# Designing a minibinder against a bacterial SRPBCC family protein

The site on this bacterial SRPBCC family protein mixes leucines, prolines and aromatic rings with positively charged arginines. A binder must cover a greasy, uneven surface while accommodating those charges.

Target sequence: MRRYIHETVVSTPPESLFRAITELTHWPRWDPELESIEHDGALAPGTRFFLTPRGGPRVRMSIEKAEAPSCFSDLSHLPLATLRTVHEFHPVPGGGTRVRLTLEVFGPLGFLWDRLLVRKQAAGAEAQTRAFVRHVEQRS

Starting binder, 79 residues: EEEEEDFEDFDEEEINETVEQLAEAIIELLQMFEEDNDEELRRYLKRVRKILKSLPKKFDGPNKDELEELIKLLDERID

Folding the sequences together gives this model.
Amino acid sequence: MRRYIHETVVSTPPESLFRAITELTHWPRWDPELESIEHDGALAPGTRFFLTPRGGPRVRMSIEKAEAPSCFSDLSHLPLATLRTVHEFHPVPGGGTRVRLTLEVFGPLGFLWDRLLVRKQAAGAEAQTRAFVRHVEQRS
Amino acid sequence: EEEEEDFEDFDEEEINETVEQLAEAIIELLQMFEEDNDEELRRYLKRVRKILKSLPKKFDGPNKDELEELIKLLDERID
Repeated sequence: MRRYIHETVVSTPPESLFRAITELTHWPRWDPELESIEHDGALAPGTRFFLTPRGGPRVRMSIEKAEAPSCFSDLSHLPLATLRTVHEFHPVPGGGTRVRLTLEVFGPLGFLWDRLLVRKQAAGAEAQTRAFVRHVEQRS
Repeated sequence: EEEEEDFEDFDEEEINETVEQLAEAIIELLQMFEEDNDEELRRYLKRVRKILKSLPKKFDGPNKDELEELIKLLDERID
């Protein structure tokens, strides 16, 4: 099992960040590695949805946790492995929000998906978070 | 990372989609290995081959032949 954690502080309120991250079909608007999301709007834990990465096959996804405004967690169901992606939004003194991204990969082929996918996602976490926040701020 | 993992029962549709994604991942990893001739990638590929060779004993799905072809591909391209 491998875990990566990235944190940054932004000025955007937690409520705005949570609303945006749970608009699943909008993810390709700020994440250029994504082609599309198929989701019917339900946010209950266990809800399934589908993610199609640019150039890749369609990936089965499920929602693990959706606790407004502080936490959204999803699972990517990969061949013989699971990638857990956790977004947390916590207010900090002075009016900012700490955005924490946790990537955990586990399962019999977790090492494969770490090498091919998760390590690169973790290395790009700062740029991805900035693009996400910029998207949220442009909506307001 | 030599963690042995229990394999779970899969439904048939999940198994089919999983094998297709696995095949694409292995092909991508082989392409990266062949471009860079990286010893770390060679170790990953050898570990993947070991795991796949263990799967046919516990995995009986509609894509069993595809898994065997992937094992043959790994045998051909790693060594």

All structures and shifts in binding described here come from computation, not measurement. Each candidate changes the binder and is compared with the reference, the best design so far. The first reference is the starting binder, which has no reliably modelled position on the target.

## 1. Phe7Tyr + Met32Val

Would Phe7Tyr + Met32Val be considered affinity-maturing?

Prediction: No, it erodes affinity. These changes add a hydroxyl in helix 1 and shorten a side chain in helix 2. Neither design docks reliably, so contacts cannot explain the decline. The reference stays.

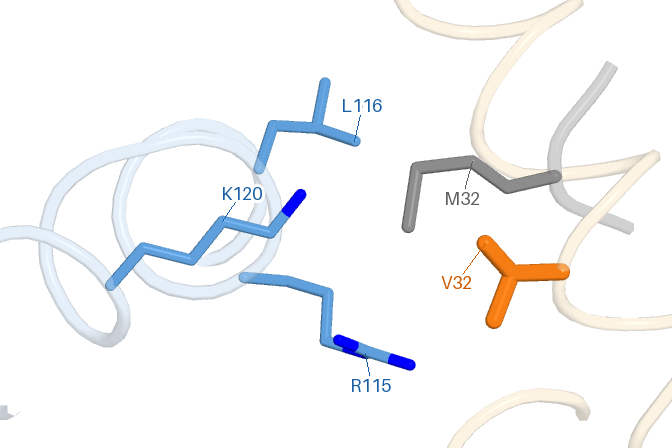
Met32Val near target Arg115, Leu116 and Lys120, with the old side chain gray, the new one orange and target residues blue. Each close-up shows one of several predicted models, with close polar atoms joined by dashes; the discussion ignores those that don't recur across predictions.

## 2. Gln21Met

Is Gln21Met likely to strengthen binding?

Prediction: Yes, likely. The binder now docks, with Met21 in helix 2 against target Pro57, Val59, Pro79 and Trp113. A flexible, nonpolar side chain plausibly suits this greasy patch better than an amide. This becomes the reference.

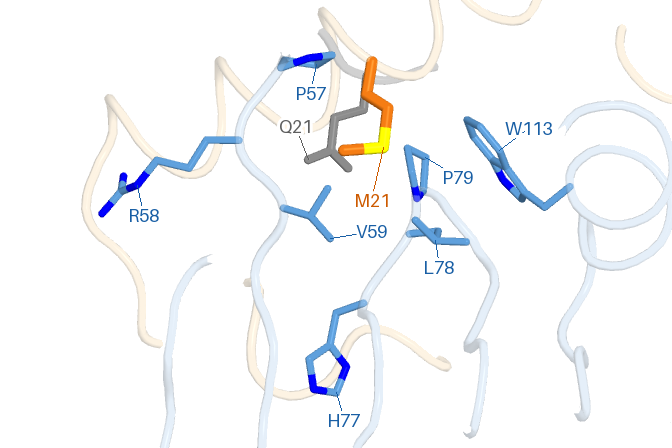
Gln21Met among target Pro57, Val59, Pro79 and Trp113.

## 3. Glu17Tyr

True or false: Glu17Tyr changes predicted binding very little.

Prediction: False; binding deteriorates sharply. Glu17 in helix 2 forms a salt bridge with target Arg58, and with tyrosine the docking becomes uncertain. Losing the negative charge is a likely cause. Glutamate stays.

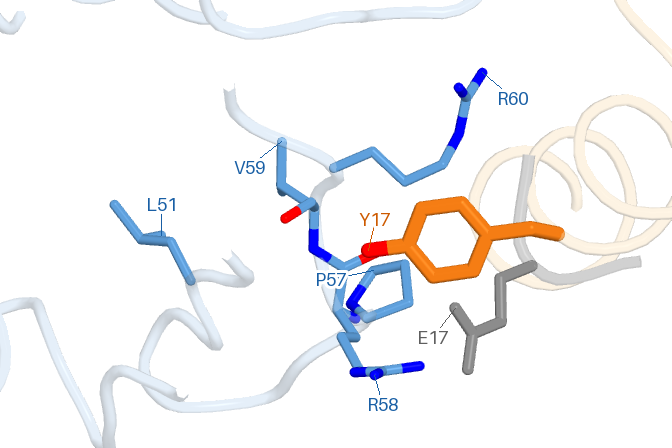
Glu17Tyr overlaid on the earlier pose, near target Arg58 and Arg60.

## 4. Thr18Tyr + Arg47Met

True or false: Thr18Tyr + Arg47Met would boost modelled affinity.

Prediction: False; affinity falls steeply. In the reference, Thr18 (helix 2) rests on target Pro79 and Arg47 (helix 3) on target Phe111. The candidate has no dependable placement and is dropped. Tyrosine may crowd the proline, but either change could be responsible.

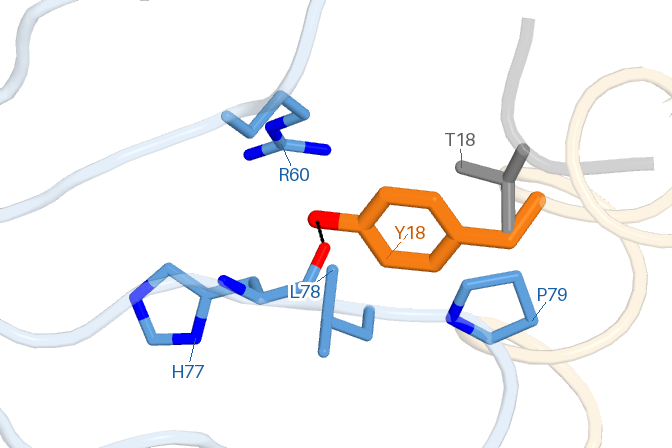
Thr18Tyr near target Leu78 and Pro79.

## 5. Ala25Gly

Would Ala25Gly count as affinity-maturing?

Prediction: Yes, it matures affinity. Ala25 in helix 2 sits against target Trp113, whereas glycine only grazes Leu112, Trp113 and Leu116. Binder Leu29 gains contact with target Leu116. Glycine usually destabilizes helices, but removing the methyl may let this one settle more snugly. Gly25 is carried forward.

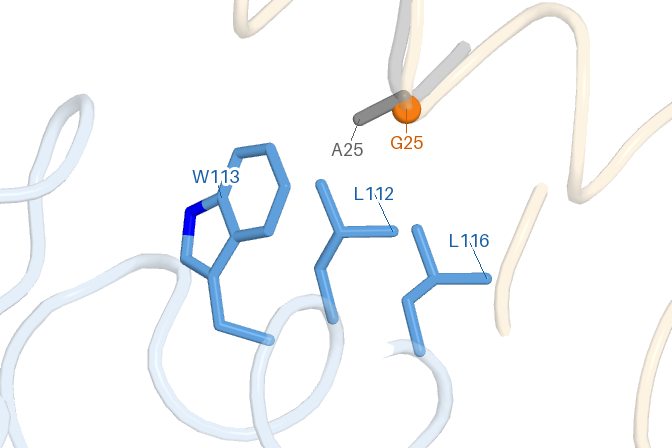
Ala25Gly facing target Leu112, Trp113 and Leu116.

## 6. Glu5Arg + Tyr44His

Is Glu5Arg + Tyr44His likely to strengthen binding?

Prediction: No, it probably weakens it greatly. Position 5 in helix 1 makes no lasting target contact with either residue. Tyr44 in helix 3 lies against target Phe111 and Arg115, while histidine keeps only Phe111. The smaller, polar ring may cover this surface poorly, though the charge reversal could also matter. The reference stays.

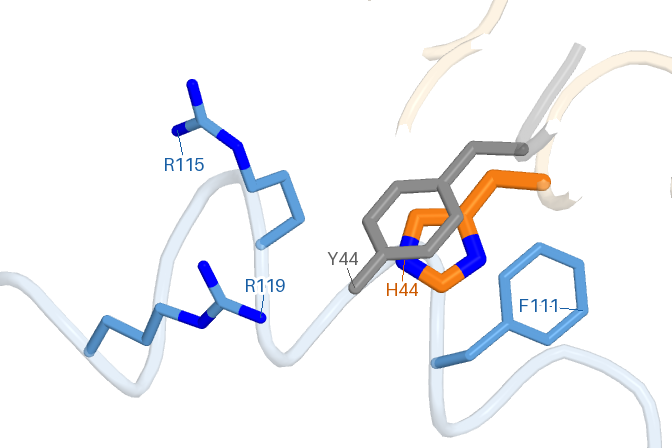
Tyr44His beside target Phe111, Arg115 and Arg119.

## 7. Val48Ala

True or false: Val48Ala leaves predicted binding almost unchanged.

Prediction: False; binding deteriorates. Val48 in helix 3 nestles against target Phe111 and Leu112; alanine merely brushes these and Leu109. Removing two carbons probably leaves the hydrophobic space underfilled. Valine stays.

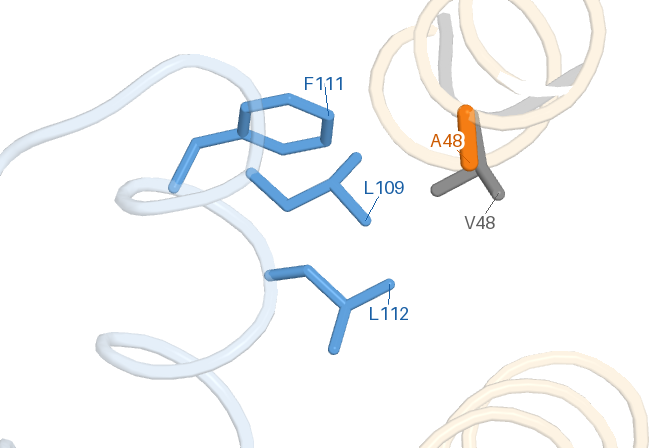
Val48Ala facing target Leu109, Phe111 and Leu112.

## 8. Asp6Arg + Leu41Asp

True or false: Asp6Arg + Leu41Asp would raise modelled affinity.

Prediction: True, affinity goes up. Leu41 in helix 3 hardly reaches target Arg115, but aspartate forms a salt bridge with it. Position 6 in helix 1 has no stable target contact before or after, and binder Met21 loses contact with target Trp113. The charge pair is a plausible explanation, though its effect is not isolated. Both changes enter the reference.

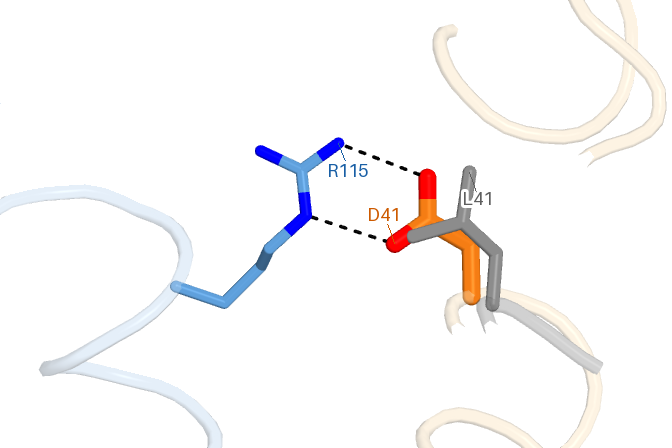
Leu41Asp beside target Arg115.

## 9. Glu5Arg + Asp41Glu

Would Glu5Arg + Asp41Glu be considered affinity-maturing?

Prediction: No, it erodes affinity severely, and the binder no longer docks convincingly. Glutamate keeps the charge that pairs Asp41 with target Arg115, but its extra length may spoil the geometry. Glu5Arg, although at a position without steady contacts, also appears in candidate 6 and could contribute. Neither is kept.

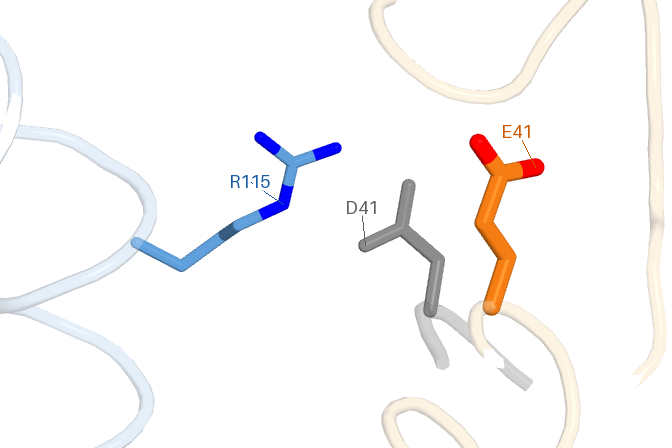
Asp41Glu near target Arg115.

## 10. Glu28Ala + Val48Tyr

Is Glu28Ala + Val48Tyr likely to strengthen binding?

Prediction: No, it probably weakens it greatly. In the reference, Glu28 (helix 2) leans on target Leu116 and Val48 on target Phe111. The candidate lacks a trustworthy placement. Alanine may cover too little, tyrosine may be too bulky, or both. The reference stays.

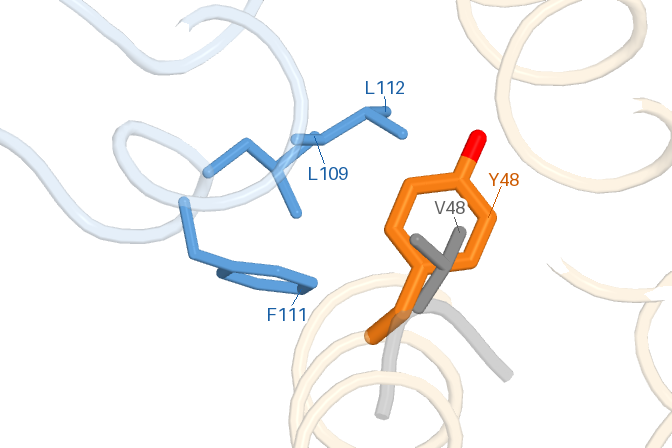
Val48Tyr near target Leu109, Phe111 and Leu112.

## 11. Asp11Asn

True or false: Asp11Asn changes predicted binding very little.

Prediction: True. Neither side chain at this loop position consistently touches the target. Binder Glu14 and Leu55 gain contacts with target Arg60 and Leu80 respectively, while binder Phe10 loses Leu80, with no clear net benefit. Aspartate stays.

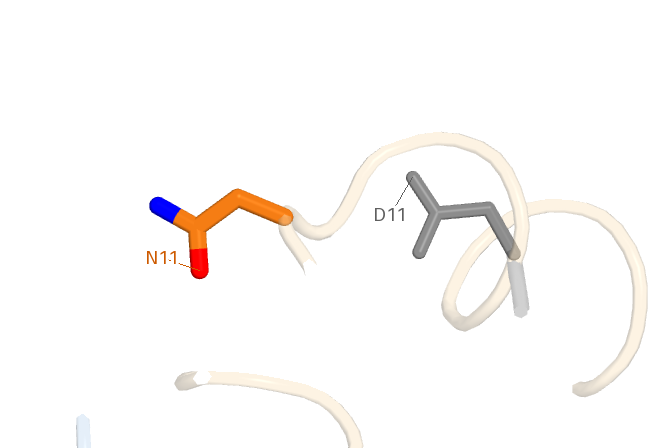
Asp11Asn with the old binder overlaid on the new pose and no target residue close enough to draw.

## 12. Leu22Met + Asp41Gln

True or false: Leu22Met + Asp41Gln would boost modelled affinity.

Prediction: False; affinity drops sharply, and the docking becomes unreliable. Leu22 in helix 2 contacts target Pro79, and methionine may fit there less well. Neutral glutamine cannot reproduce Asp41's salt bridge with target Arg115. The two effects cannot be separated, and neither change is kept.

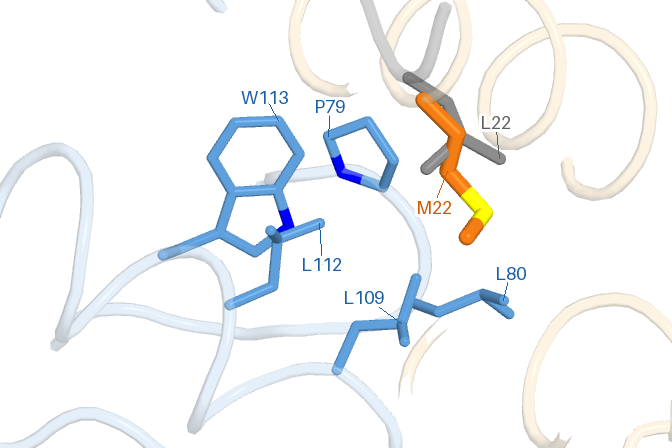
Leu22Met overlaid on the earlier pose, near target Pro79, Leu109 and Leu112.

## 13. Leu29Ile + Glu40Asp

Would Leu29Ile + Glu40Asp count as affinity-maturing?

Prediction: No, it erodes affinity severely, leaving no credible placement. In the reference, Leu29 (helix 2) touches target Leu112, and Glu40 (helix 3) forms a salt bridge with target Arg119. Both changes are conservative, yet isoleucine branches closer to the backbone and aspartate has less reach; either might disturb the fit. The reference stays.

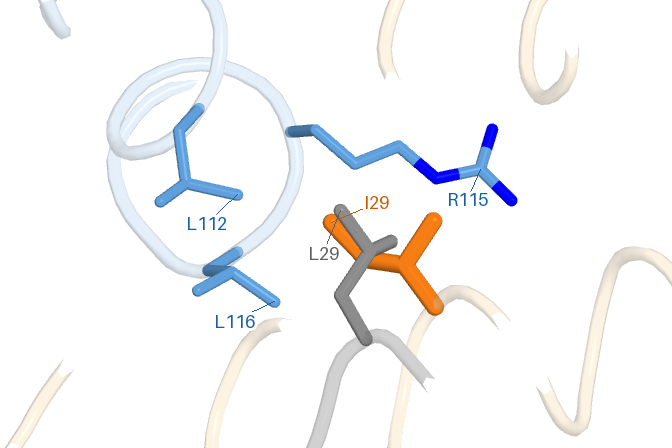
Leu29Ile near target Leu112, Arg115 and Leu116.

## 14. Thr18Ser + Tyr44Ile

Is Thr18Ser + Tyr44Ile likely to strengthen binding?

Prediction: Yes, likely. Ser18 preserves threonine's contact with target Pro79. Ile44 gives up tyrosine's hydrogen bond to target Arg119, but keeps Phe111 and Arg115 and adds Leu112, which binder Leu29 no longer touches. Nonpolar fit may matter more here than that bond, although serine could share the credit. Both changes are carried forward.

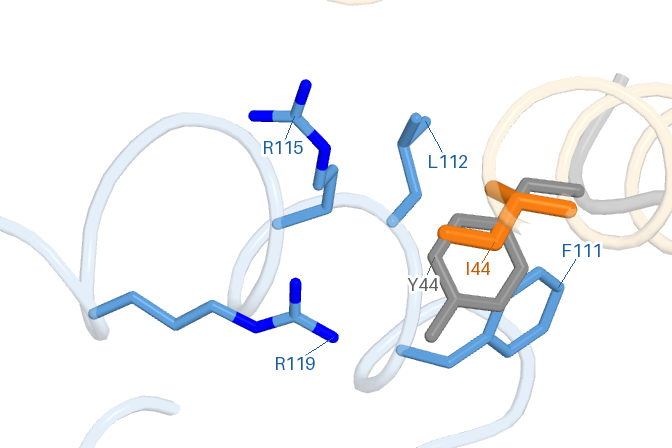
Tyr44Ile among target Phe111, Leu112, Arg115 and Arg119.

## 15. Glu3Val

True or false: Glu3Val leaves predicted binding almost unchanged.

Prediction: True. Position 3 in helix 1 makes no persistent target contact with either side chain, which probably explains why swapping charge for grease matters so little. Glutamate stays.

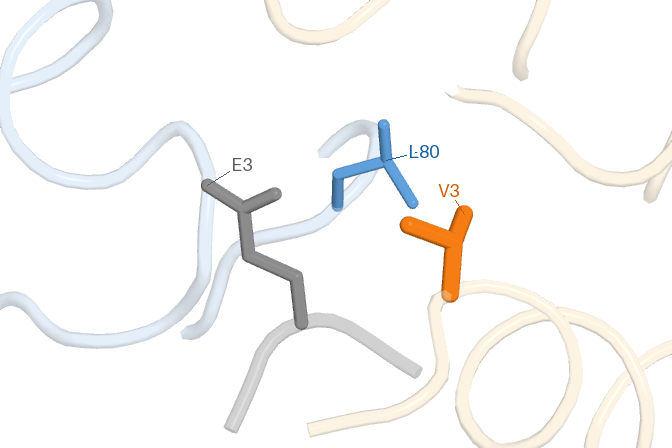
Glu3Val with the old binder overlaid on the new pose, near target Leu80.

## 16. Glu3Val + Ser18Phe

True or false: Glu3Val + Ser18Phe would raise modelled affinity.

Prediction: False; affinity falls steeply. Val3 still lacks steady contacts and is neutral alone, which implicates Phe18. It meets target Leu109, whereas serine meets Pro79. Binder Leu22 shifts from target Pro79 to Leu112 and Trp113, and binder Ile26 gains Leu112. Binder Glu28 and Ile44 lose target Leu116 and Leu112 respectively. The large ring seems to displace helix 2. The reference stays.

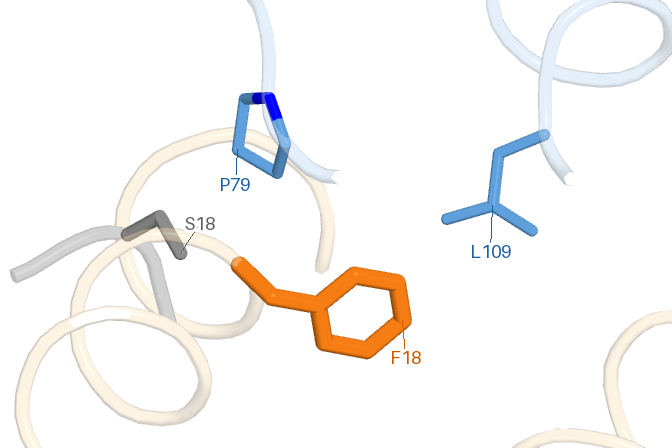
Ser18Phe with the old binder overlaid on the new pose, near target Pro79 and Leu109.

## The final design

Candidate 14 is the best overall, combining Asp6Arg + Thr18Ser + Gln21Met + Ala25Gly + Leu41Asp + Tyr44Ile. It is predicted to bind far better than the start, through a confidently modelled interface.

Final sequence: EEEEERFEDFDEEEINESVEMLAEGIIELLQMFEEDNDEEDRRILKRVRKILKSLPKKFDGPNKDELEELIKLLDERID

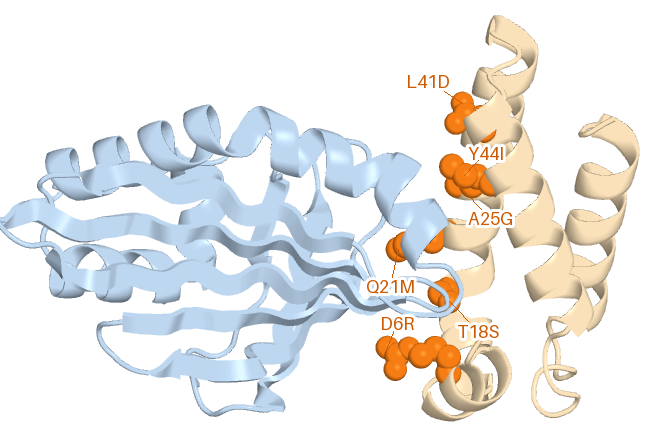
The final complex, with the target pale blue, the binder pale orange and side chains that differ from the start as orange spheres.

## What this target wants

The predictions favor a closely fitted nonpolar core. In binder helix 2, Met21 covers target Pro57 and Pro79, and Leu22 meets Pro79 and Leu109. In helix 3, medium-sized, branched Ile44 and Val48 cover target Phe111 and Leu112, supported by Arg47 and Ile51 on Phe111. Binder Arg6, Phe7 and Phe10 rest on target Pro108, Phe10 and Ile15 on Leu80, and Glu28 on Leu116; these contacts' individual contributions are unresolved.

They also favor acidic side chains facing the target's arginines: Glu17 with Arg60 (Arg58 in an earlier model), Glu40 with Arg119, and Asp41 with Arg115. Binder positions 18 and 25 do best when small, as serine and glycine.

The predictions argue against aromatic rings at binder positions 17 and 18, and against shrinking Val48. On weaker evidence from paired changes, they also disfavor tyrosine at 48, histidine at 44, arginine at 5, and altering the length or charge of the acids at 40 and 41.